Student: The target is a Cro/Cl family transcriptional regulator from Betaproteobacteria: MNLQEYLNSKGRGSTTALAKSIGAHVPDVSRWAEGKRPCPPWRCLKIEKYTNGVVSRKDLRPFDYKKHWPELEDAHDDN

The starting antibody Fv is: VH: QVQLQESGPGLVKPSQTLSLTCSFSGFSFSSGRVGIGWIRQPSGKGLEWLAYIHSKGYIGYNPSLKSRLTISKDTSKNQVSLKITSVTAADTAVYFCARKRSRYADYWGQGTLVTVSS VL: DIQMTQSTSSLSASVGDRVTITCRASQRITRYLAWYQQKPGKAVKLLIYYASKLKSGVPSRFSGSGSGTDYTLTISSLQQEDFATYFCQQGLQSLGTFGQGTKLEIK

Folding the sequences together gives this model.
Amino acid sequence: MNLQEYLNSKGRGSTTALAKSIGAHVPDVSRWAEGKRPCPPWRCLKIEKYTNGVVSRKDLRPFDYKKHWPELEDAHDDN
Amino acid sequence: QVQLQESGPGLVKPSQTLSLTCSFSGFSFSSGRVGIGWIRQPSGKGLEWLAYIHSKGYIGYNPSLKSRLTISKDTSKNQVSLKITSVTAADTAVYFCARKRSRYADYWGQGTLVTVSS
Amino acid sequence: DIQMTQSTSSLSASVGDRVTITCRASQRITRYLAWYQQKPGKAVKLLIYYASKLKSGVPSRFSGSGSGTDYTLTISSLQQEDFATYFCQQGLQSLGTFGQGTKLEIK
């Protein structure tokens, strides 16, 4: 699930709650969700944990996640 | 093998509620990072996402149609259902169910035609 | 909403031709773009995701490119089974939105 879909599904205050939980600024979380800026690698695992895996590190950085997390190399399959 | 199949009424009268069911197999919906959703195509026209539901119960609706849409899942039956209230001729379309992985529909059903007519 | 425009609605070509189909977004979509193939009576197929990544099982004659607002699908040597309608979809925001489609027909 992408970050924008997750936050929209959770409803009002969800961006603020996530930002507080991971120690980030609300505007930064909004920009990550809108796809205007990639989520920094050190934030991605915190978001993945906060969402119980619904928004993964691969969802947050689909173009370079292998660079940051080589252990995820095989997870770009259709299943 | 991933498979999805739509089931629908074929014909619906105006003002009634359209009900659609997607039956799927060949993947783990309950453990997955996927959703099941609905896309429609009016005759000779483009495709439009309607709604999707994630295995964990998170829902996305098309904002222009949100007040008329209800999506639900029955994980024990491997089914996802969509209801569209107060239908008009503008709701006549082929309706597809699809698996949504992250940002894209990676597997689709063959589609089912629904005609709204008196 | 991000609008996706496929300026060509219909394209005629012959088997063996190199075919390029274009798609333009109303704003930057940072390579969150997919291409789909639709044939009558058959399930729609995902061909390309993230602008240039080929889905497993899709022939290598299909390729995608582009960035920002302008994206292309290329078929390097058209085969008889490639006559179909092709749609792009932005995957950046909301549920995503589709282009109007480009129908590829036999010349």
């Amino acid at each position: 699930m992408n970050l924008q879909e997750y936050l929209n599904s959770k409803g009002r205050g969800s961006t603020t709650a996530l930002a507080k939980s991971i120690g980030a600024h609300v505007p930064d979380v909004s920009r990550w969700a809108e796809g205007k800026r990639p989520c920094p690698p050190w934030r991605c695992l915190k978001i993945e944990k906060y969402t119980n895996g619904v928004v993964s590190r691969k969802d947050l950085r689909p173009f370079d996640y292998k660079k940051h997390w080589p252990e995820l190399e095989d997870a770009h399959d259709d299943n | 093998q991933v498979q999805l199949q739509e089931s629908g009424p074929g014909l619906v009268k105006p003002s009634q509620t359209l009900s659609l069911t997607c039956s799927f197999s060949g993947f783990s919906f309950s453990s997955g990072r996927v959703g099941i959703g609905w896309i429609r195509q009016p005759s000779g026209k483009g495709l439009e996402w309607l709604a999707y539901i994630h295995s964990k119960g998170y829902i996305g609706y098309n904002p222009s149609l949100k007040s008329r849409l209800t999506i639900s899942k029955d994980t024990s039956k491997n089914q996802v259902s969509l209801k569209i209230t107060s239908v008009t001729a503008a709701d006549t379309a082929v309706y597809f169910c699809a698996r949504k992985r992250s940002r894209y529909a990676d597997y689709w059903g063959q589609g089912t035609l629904v005609t709204v007519s008196s | 909403d991000i609008q996706m425009t496929q300026s060509t609605s219909s394209l005629s070509a012959s088997v063996g031709d190199r075919v390029t189909i274009t798609c333009r977004a109303s704003q930057r979509i940072t390579r969150y773009l997919a291409w789909y193939q639709q044939k009558p009576g058959k399930a729609v197929k995902l061909l390309i995701y993230y602008a240039s990544k080929l889905k497993s099982g899709v022939p290598s004659r299909f390729s995608g490119s582009g960035s920002g607002t302008d994206y292309t699908l290329t078929i390097s040597s058209l085969q008889q089974e490639d006559f179909a309608t092709y749609f792009c979809q932005q995957g950046l925001q909301s549920l995503g939105t589709f282009g109007q489609g480009t129908k590829l027909e036999i010349k």

How does it sit?

Tutor: All structures and binding outcomes here are a model's predictions, not assay measurements. Numbering is sequential along each chain; antibody residues are marked heavy or light, and the rest are the target's. The heavy chain covers Met1, Val54 and the helix around Glu5, while the light chain meets Gln4, Pro62 and Phe63. This is our initial template, the best design so far.

Student: What about heavy arginine 33 to tyrosine, heavy arginine 101 to asparagine, light tyrosine 32 to leucine and light tyrosine 50 to tryptophan?

Tutor: Heavy Arg33 pairs with Asp59, heavy Arg101 bonds to the Asp78 and Asn79 backbone, and both light tyrosines cover Pro62 and Phe63. Predicted affinity falls steeply. No reliable pose emerges, and no single mutation can be blamed.

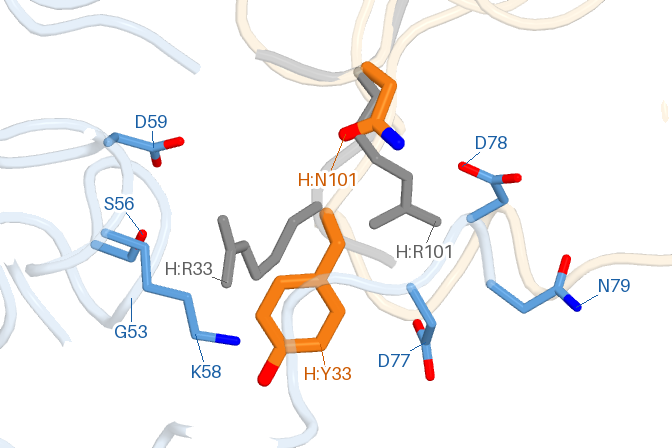
Heavy arginine 33 to tyrosine and arginine 101 to asparagine are overlaid on the template pose near Asp59 and Asp78, with old side chains gray, new orange and target blue. These views use one predicted model apiece and draw its polar contacts as dashes; the text follows the consensus of the predictions, so the two can differ.

Student: And heavy arginine 33 to tyrosine with light serine 94 to tyrosine?

Tutor: The arginine pairs with Asp59; the serine makes a backbone hydrogen bond with Gln4. This is a large predicted loss, leaving the pose uncertain. Both mutants share heavy Tyr33, which makes it suspect without isolating it.

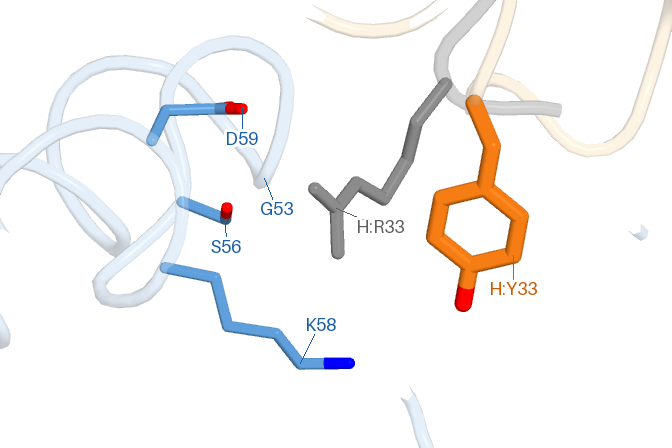
Heavy arginine 33 to tyrosine is overlaid on the template pose near Lys58 and Asp59.

Student: How about heavy isoleucine 59 to glutamine, heavy serine 102 to arginine, light lysine 55 to asparagine and light glutamine 93 to leucine?

Tutor: The originals make polar contacts with Ser9, Asp59, Asp78 and Glu34, respectively. The mutant is far less likely to bind, by the model. It cannot be placed confidently, perhaps because several polar links change together.

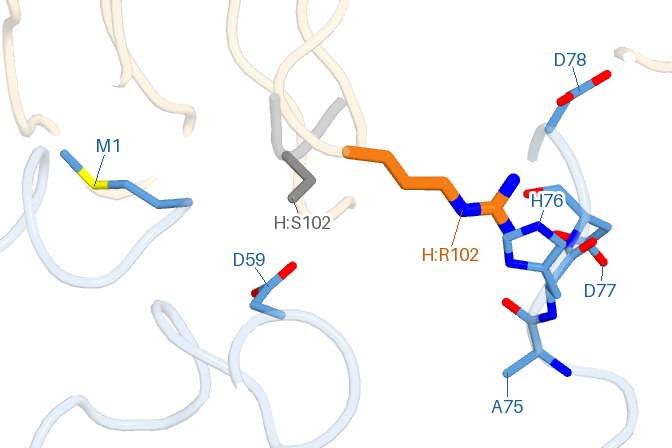
Heavy serine 102 to arginine is overlaid on the template pose near Asp59 and His76.

Student: What does heavy glycine 60 to leucine do?

Tutor: This CDR-H2 glycine has no lasting target contact. Predicted affinity rises sharply, and the mutant becomes the template. Leucine lies against Met1, Glu5, Asn8 and Ser9, probably filling vacant space beside the helix with nonpolar bulk.

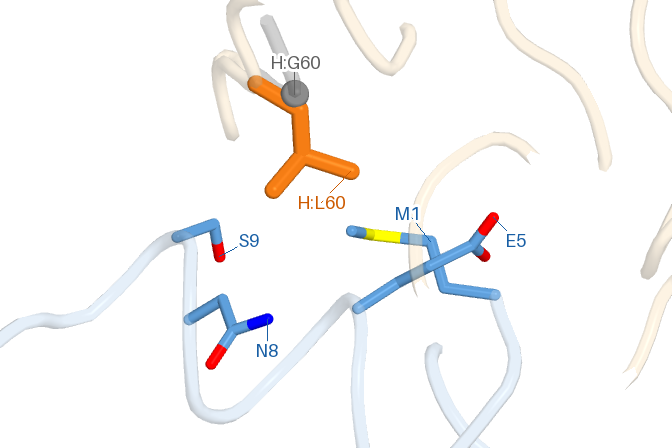
Heavy glycine 60 to leucine is shown with Met1, Glu5, Asn8 and Ser9.

Student: And heavy tyrosine 58 to valine?

Tutor: The tyrosine spans Met1, Tyr6, Ser9, Lys10 and Val54. Replacing it is predicted to be damaging. Valine loses Ser9 and Lys10, apparently lacking the ring's reach.

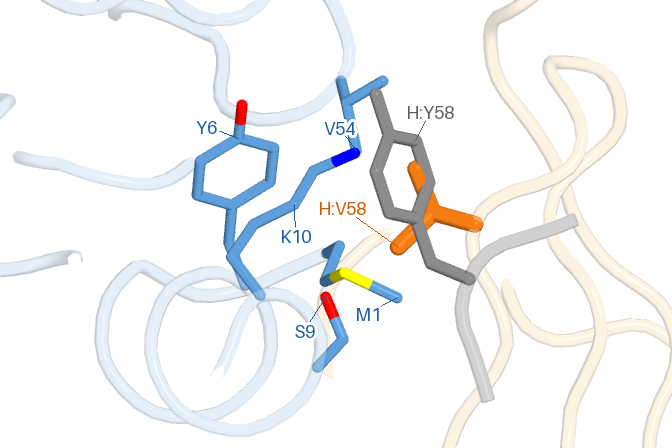
Heavy tyrosine 58 to valine is shown with Tyr6, Ser9 and Lys10.

Student: What about heavy lysine 56 to leucine?

Tutor: Lysine rests on Val54 and hydrogen-bonds to the Asn52 backbone. Predicted affinity falls. Leucine only grazes Val54 and its side chain cannot donate that bond, which likely explains the cost.

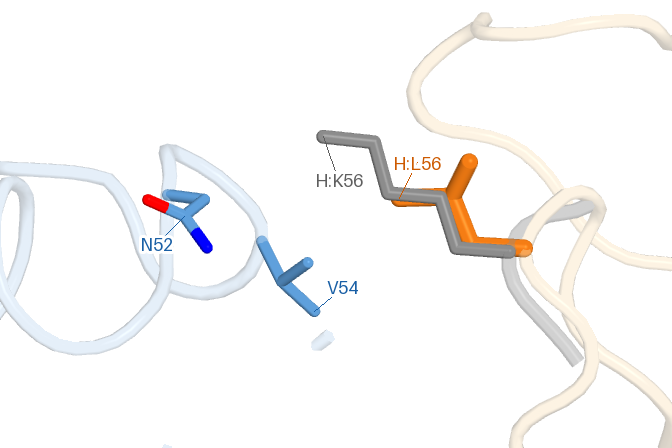
Heavy lysine 56 to leucine appears beside Asn52 and Val54.

Student: Suppose we combine heavy arginine 33 to lysine, heavy isoleucine 59 to tyrosine, heavy tyrosine 107 to methionine and light leucine 92 to asparagine?

Tutor: In this template, those heavy residues merely brush His76, Ser9 and Asn79, respectively, while light Leu92 sits against Gly35. The result is a predicted loss. Heavy Tyr59 makes a backbone bond with Ser9, but losing the Gly35 packing and heavy Ser102's bond to Asp59 may outweigh it.

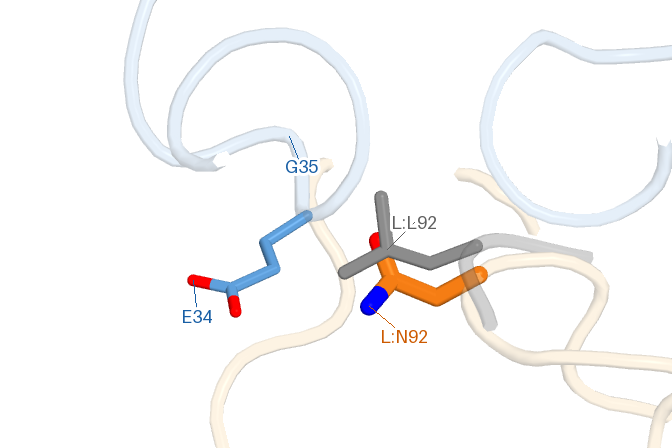
Light leucine 92 to asparagine appears beside Glu34 and Gly35.

Student: And heavy serine 102 to tyrosine, with light threonine 30 to serine, tyrosine 50 to valine and glutamine 93 to serine?

Tutor: Heavy Ser102 bonds to Asp59. Light Thr30 skims Gly35 and Phe63, light Tyr50 covers Pro62 and Phe63, and light Gln93 meets Gln4. The set is predicted to be tolerated without benefit, so the template stays. Heavy Tyr102 lies against Lys58, Asp59, Ala75 and His76, possibly offsetting reduced contact with Pro62 and Gln4.

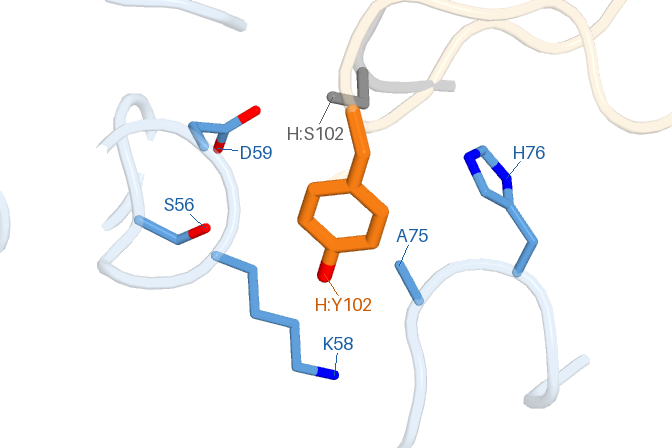
Heavy serine 102 to tyrosine is shown with Lys58, Asp59, Ala75 and His76.

Student: What of heavy arginine 99 to phenylalanine, with light tyrosine 50 to phenylalanine, glycine 91 to asparagine and leucine 95 to valine?

Tutor: Light Tyr50 covers Pro62 and Phe63; the others have glancing contacts near the target's two ends. By the model, binding becomes less likely. The pose shifts, light Phe50 leaves that patch, and heavy-chain packing on Met1, Val54 and Asn8 thins. Which mutation drives this is unclear.

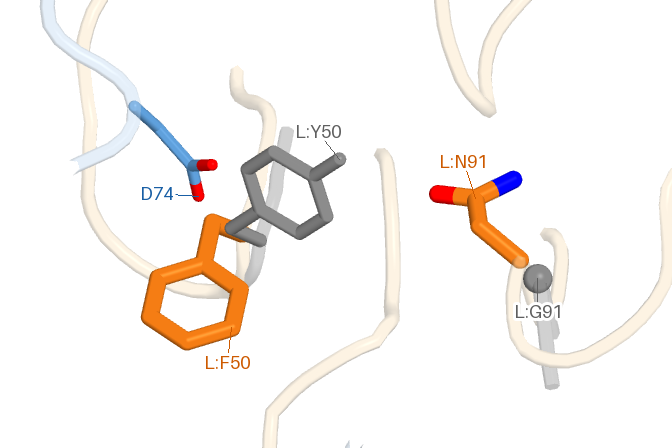
Light tyrosine 50 to phenylalanine and glycine 91 to asparagine appear with Asp74, the template overlaid on the new pose.

Student: How about heavy arginine 33 to asparagine with light glutamine 93 to arginine?

Tutor: The arginine grazes His76, and the glutamine rests on Gln4. This pair is predicted to be advantageous and joins the template. Light Arg93 keeps the Gln4 contact, while heavy Asn33 nestles against Val54 and bonds to the Gly53 and Val54 backbone. A short amide plausibly suits that loop, though neither mutation is tested alone.

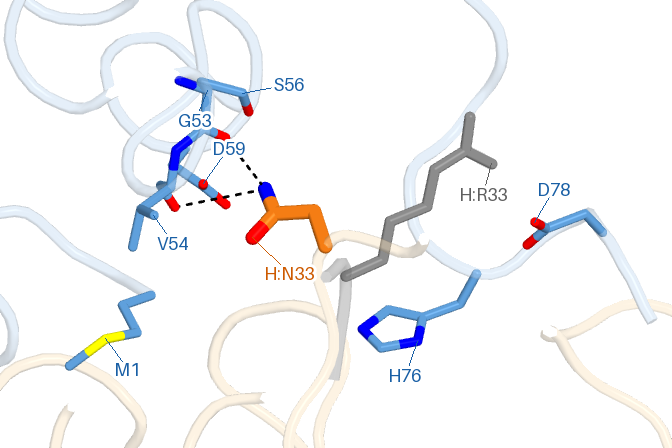
Heavy arginine 33 to asparagine is shown with Gly53, Val54 and His76.

Student: And heavy histidine 54 to tryptophan, lysine 56 to histidine and arginine 101 to histidine, with light lysine 53 to asparagine?

Tutor: Heavy His54 contacts Met1 and Val54, heavy Lys56 holds Asn52 and Val54, heavy Arg101 pairs with Asp78, and light Lys53 brushes Pro62. The predicted loss is large. The pose moves, heavy Trp54 and His56 settle on Met1, and the salt bridge disappears. Releasing the Val54 loop probably contributes.

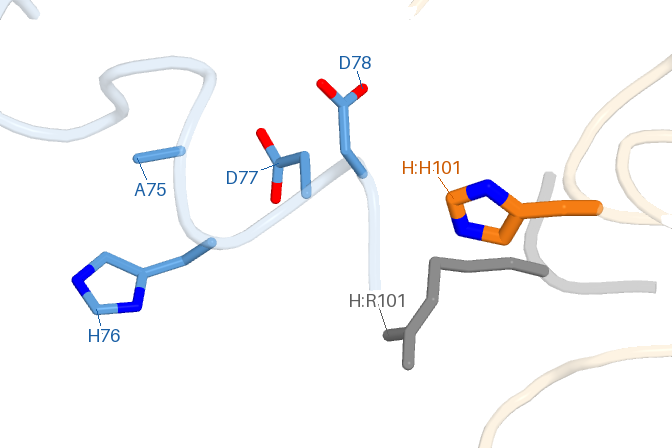
Heavy arginine 101 to histidine appears near Asp77 and Asp78.

Student: What about heavy lysine 100 to arginine and light lysine 53 to arginine?

Tutor: The former pairs with Glu5; the latter skims Pro62. Predicted affinity falls. The salt bridge survives and light Arg53 bonds to the Pro62 backbone, but contacts elsewhere with Met1, Gln4 and Asp59 are lost. The added bulk may disturb neighbouring residues.

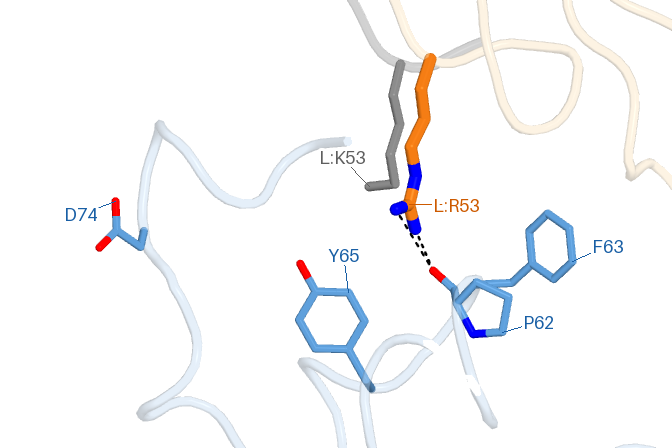
Light lysine 53 to arginine appears near Pro62 and Phe63.

Student: And light tyrosine 32 to lysine?

Tutor: That ring lies against Pro62 and Phe63. The mutation is predicted to be severely damaging. Lysine scarcely reaches Phe63, suggesting that this nonpolar patch prefers a broad ring to a flexible, charged chain.

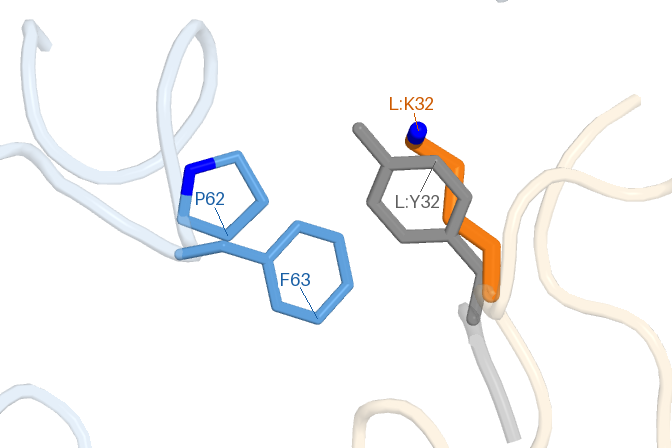
Light tyrosine 32 to lysine is shown with Pro62 and Phe63.

Student: What happens with heavy serine 28 to leucine, heavy arginine 99 to tyrosine, light arginine 31 to glycine and light lysine 53 to arginine?

Tutor: Heavy Ser28 has no stable contact, heavy Arg99 brushes Asp78 and Asn79, light Arg31 rests on Phe63, and light Lys53 skims Pro62. A predicted gain carries all four into the template. Light Arg53 again bonds to the Pro62 backbone, and light Tyr49 and Lys55 engage Asp78. These contacts may help, as the other new residues contribute little directly, but light Arg53 also appears in an earlier predicted loss, so credit belongs to the set.

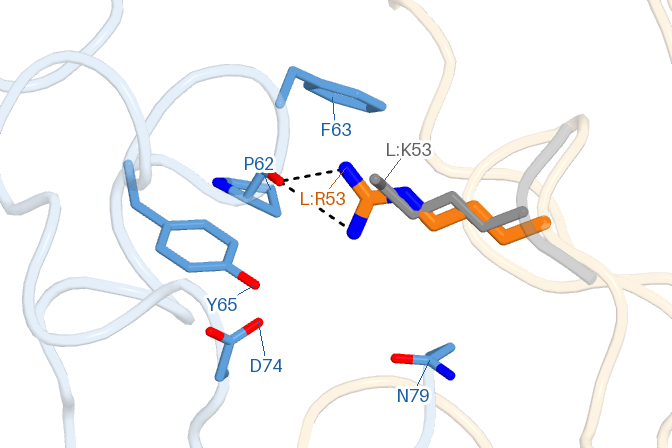
Light lysine 53 to arginine is shown with Pro62, Tyr65 and Asn79.

Student: And heavy tyrosine 58 to valine, tyrosine 99 to arginine and arginine 103 to asparagine, with light arginine 93 to methionine?

Tutor: Heavy Tyr58 spans Met1, Val54 and the helix, heavy Tyr99 lacks steady contact, heavy Arg103 meets Asn2 and Asp59, and light Arg93 meets Gln4 and Glu34. Predicted affinity is about level, so the template stays. Heavy Val58 retains only Met1 and Val54; new bonds from heavy Asn33 to Asp59 and heavy Ser102 to Asn2 may compensate.

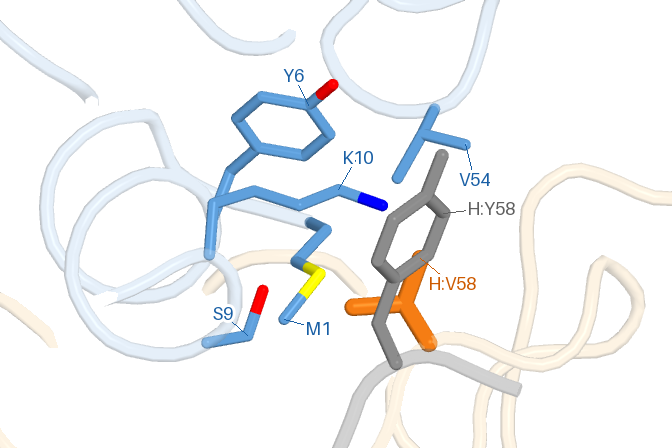
Heavy tyrosine 58 to valine appears with Met1, Tyr6 and Val54.

Student: Which design is best overall?

Tutor: The template with heavy Leu28, Asn33, Leu60 and Tyr99, and light Gly31, Arg53 and Arg93: VH: QVQLQESGPGLVKPSQTLSLTCSFSGFLFSSGNVGIGWIRQPSGKGLEWLAYIHSKGYILYNPSLKSRLTISKDTSKNQVSLKITSVTAADTAVYFCAYKRSRYADYWGQGTLVTVSS VL: DIQMTQSTSSLSASVGDRVTITCRASQRITGYLAWYQQKPGKAVKLLIYYASRLKSGVPSRFSGSGSGTDYTLTISSLQQEDFATYFCQQGLRSLGTFGQGTKLEIK

By the model, it is far more likely to bind than the start, and its interface is confidently placed.

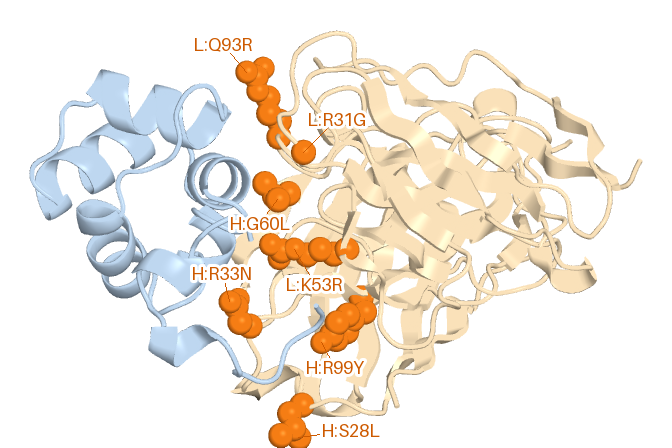
The final complex shows the target pale blue, the antibody pale orange and mutated side chains as orange spheres.

Student: What does this target want from a binder?

Tutor: Around Met1 and the adjoining helix, the predictions favor leucine at heavy 60, tyrosine at heavy 58 and lysine at heavy 100, opposite Glu5. Along the loop from Asn52 to Val54, they favor hydrogen-bond donors, heavy Asn33 and Lys56. Pro62 and Phe63 appear to suit rings, light Tyr32 especially, alongside light Tyr50. Light Arg53 and Arg93 add bonds to the target backbone, though their support comes only from combinations.

They argue against lysine at light 32, leucine at heavy 56, shrinking heavy 58 without compensation and, less certainly, tyrosine at heavy 33.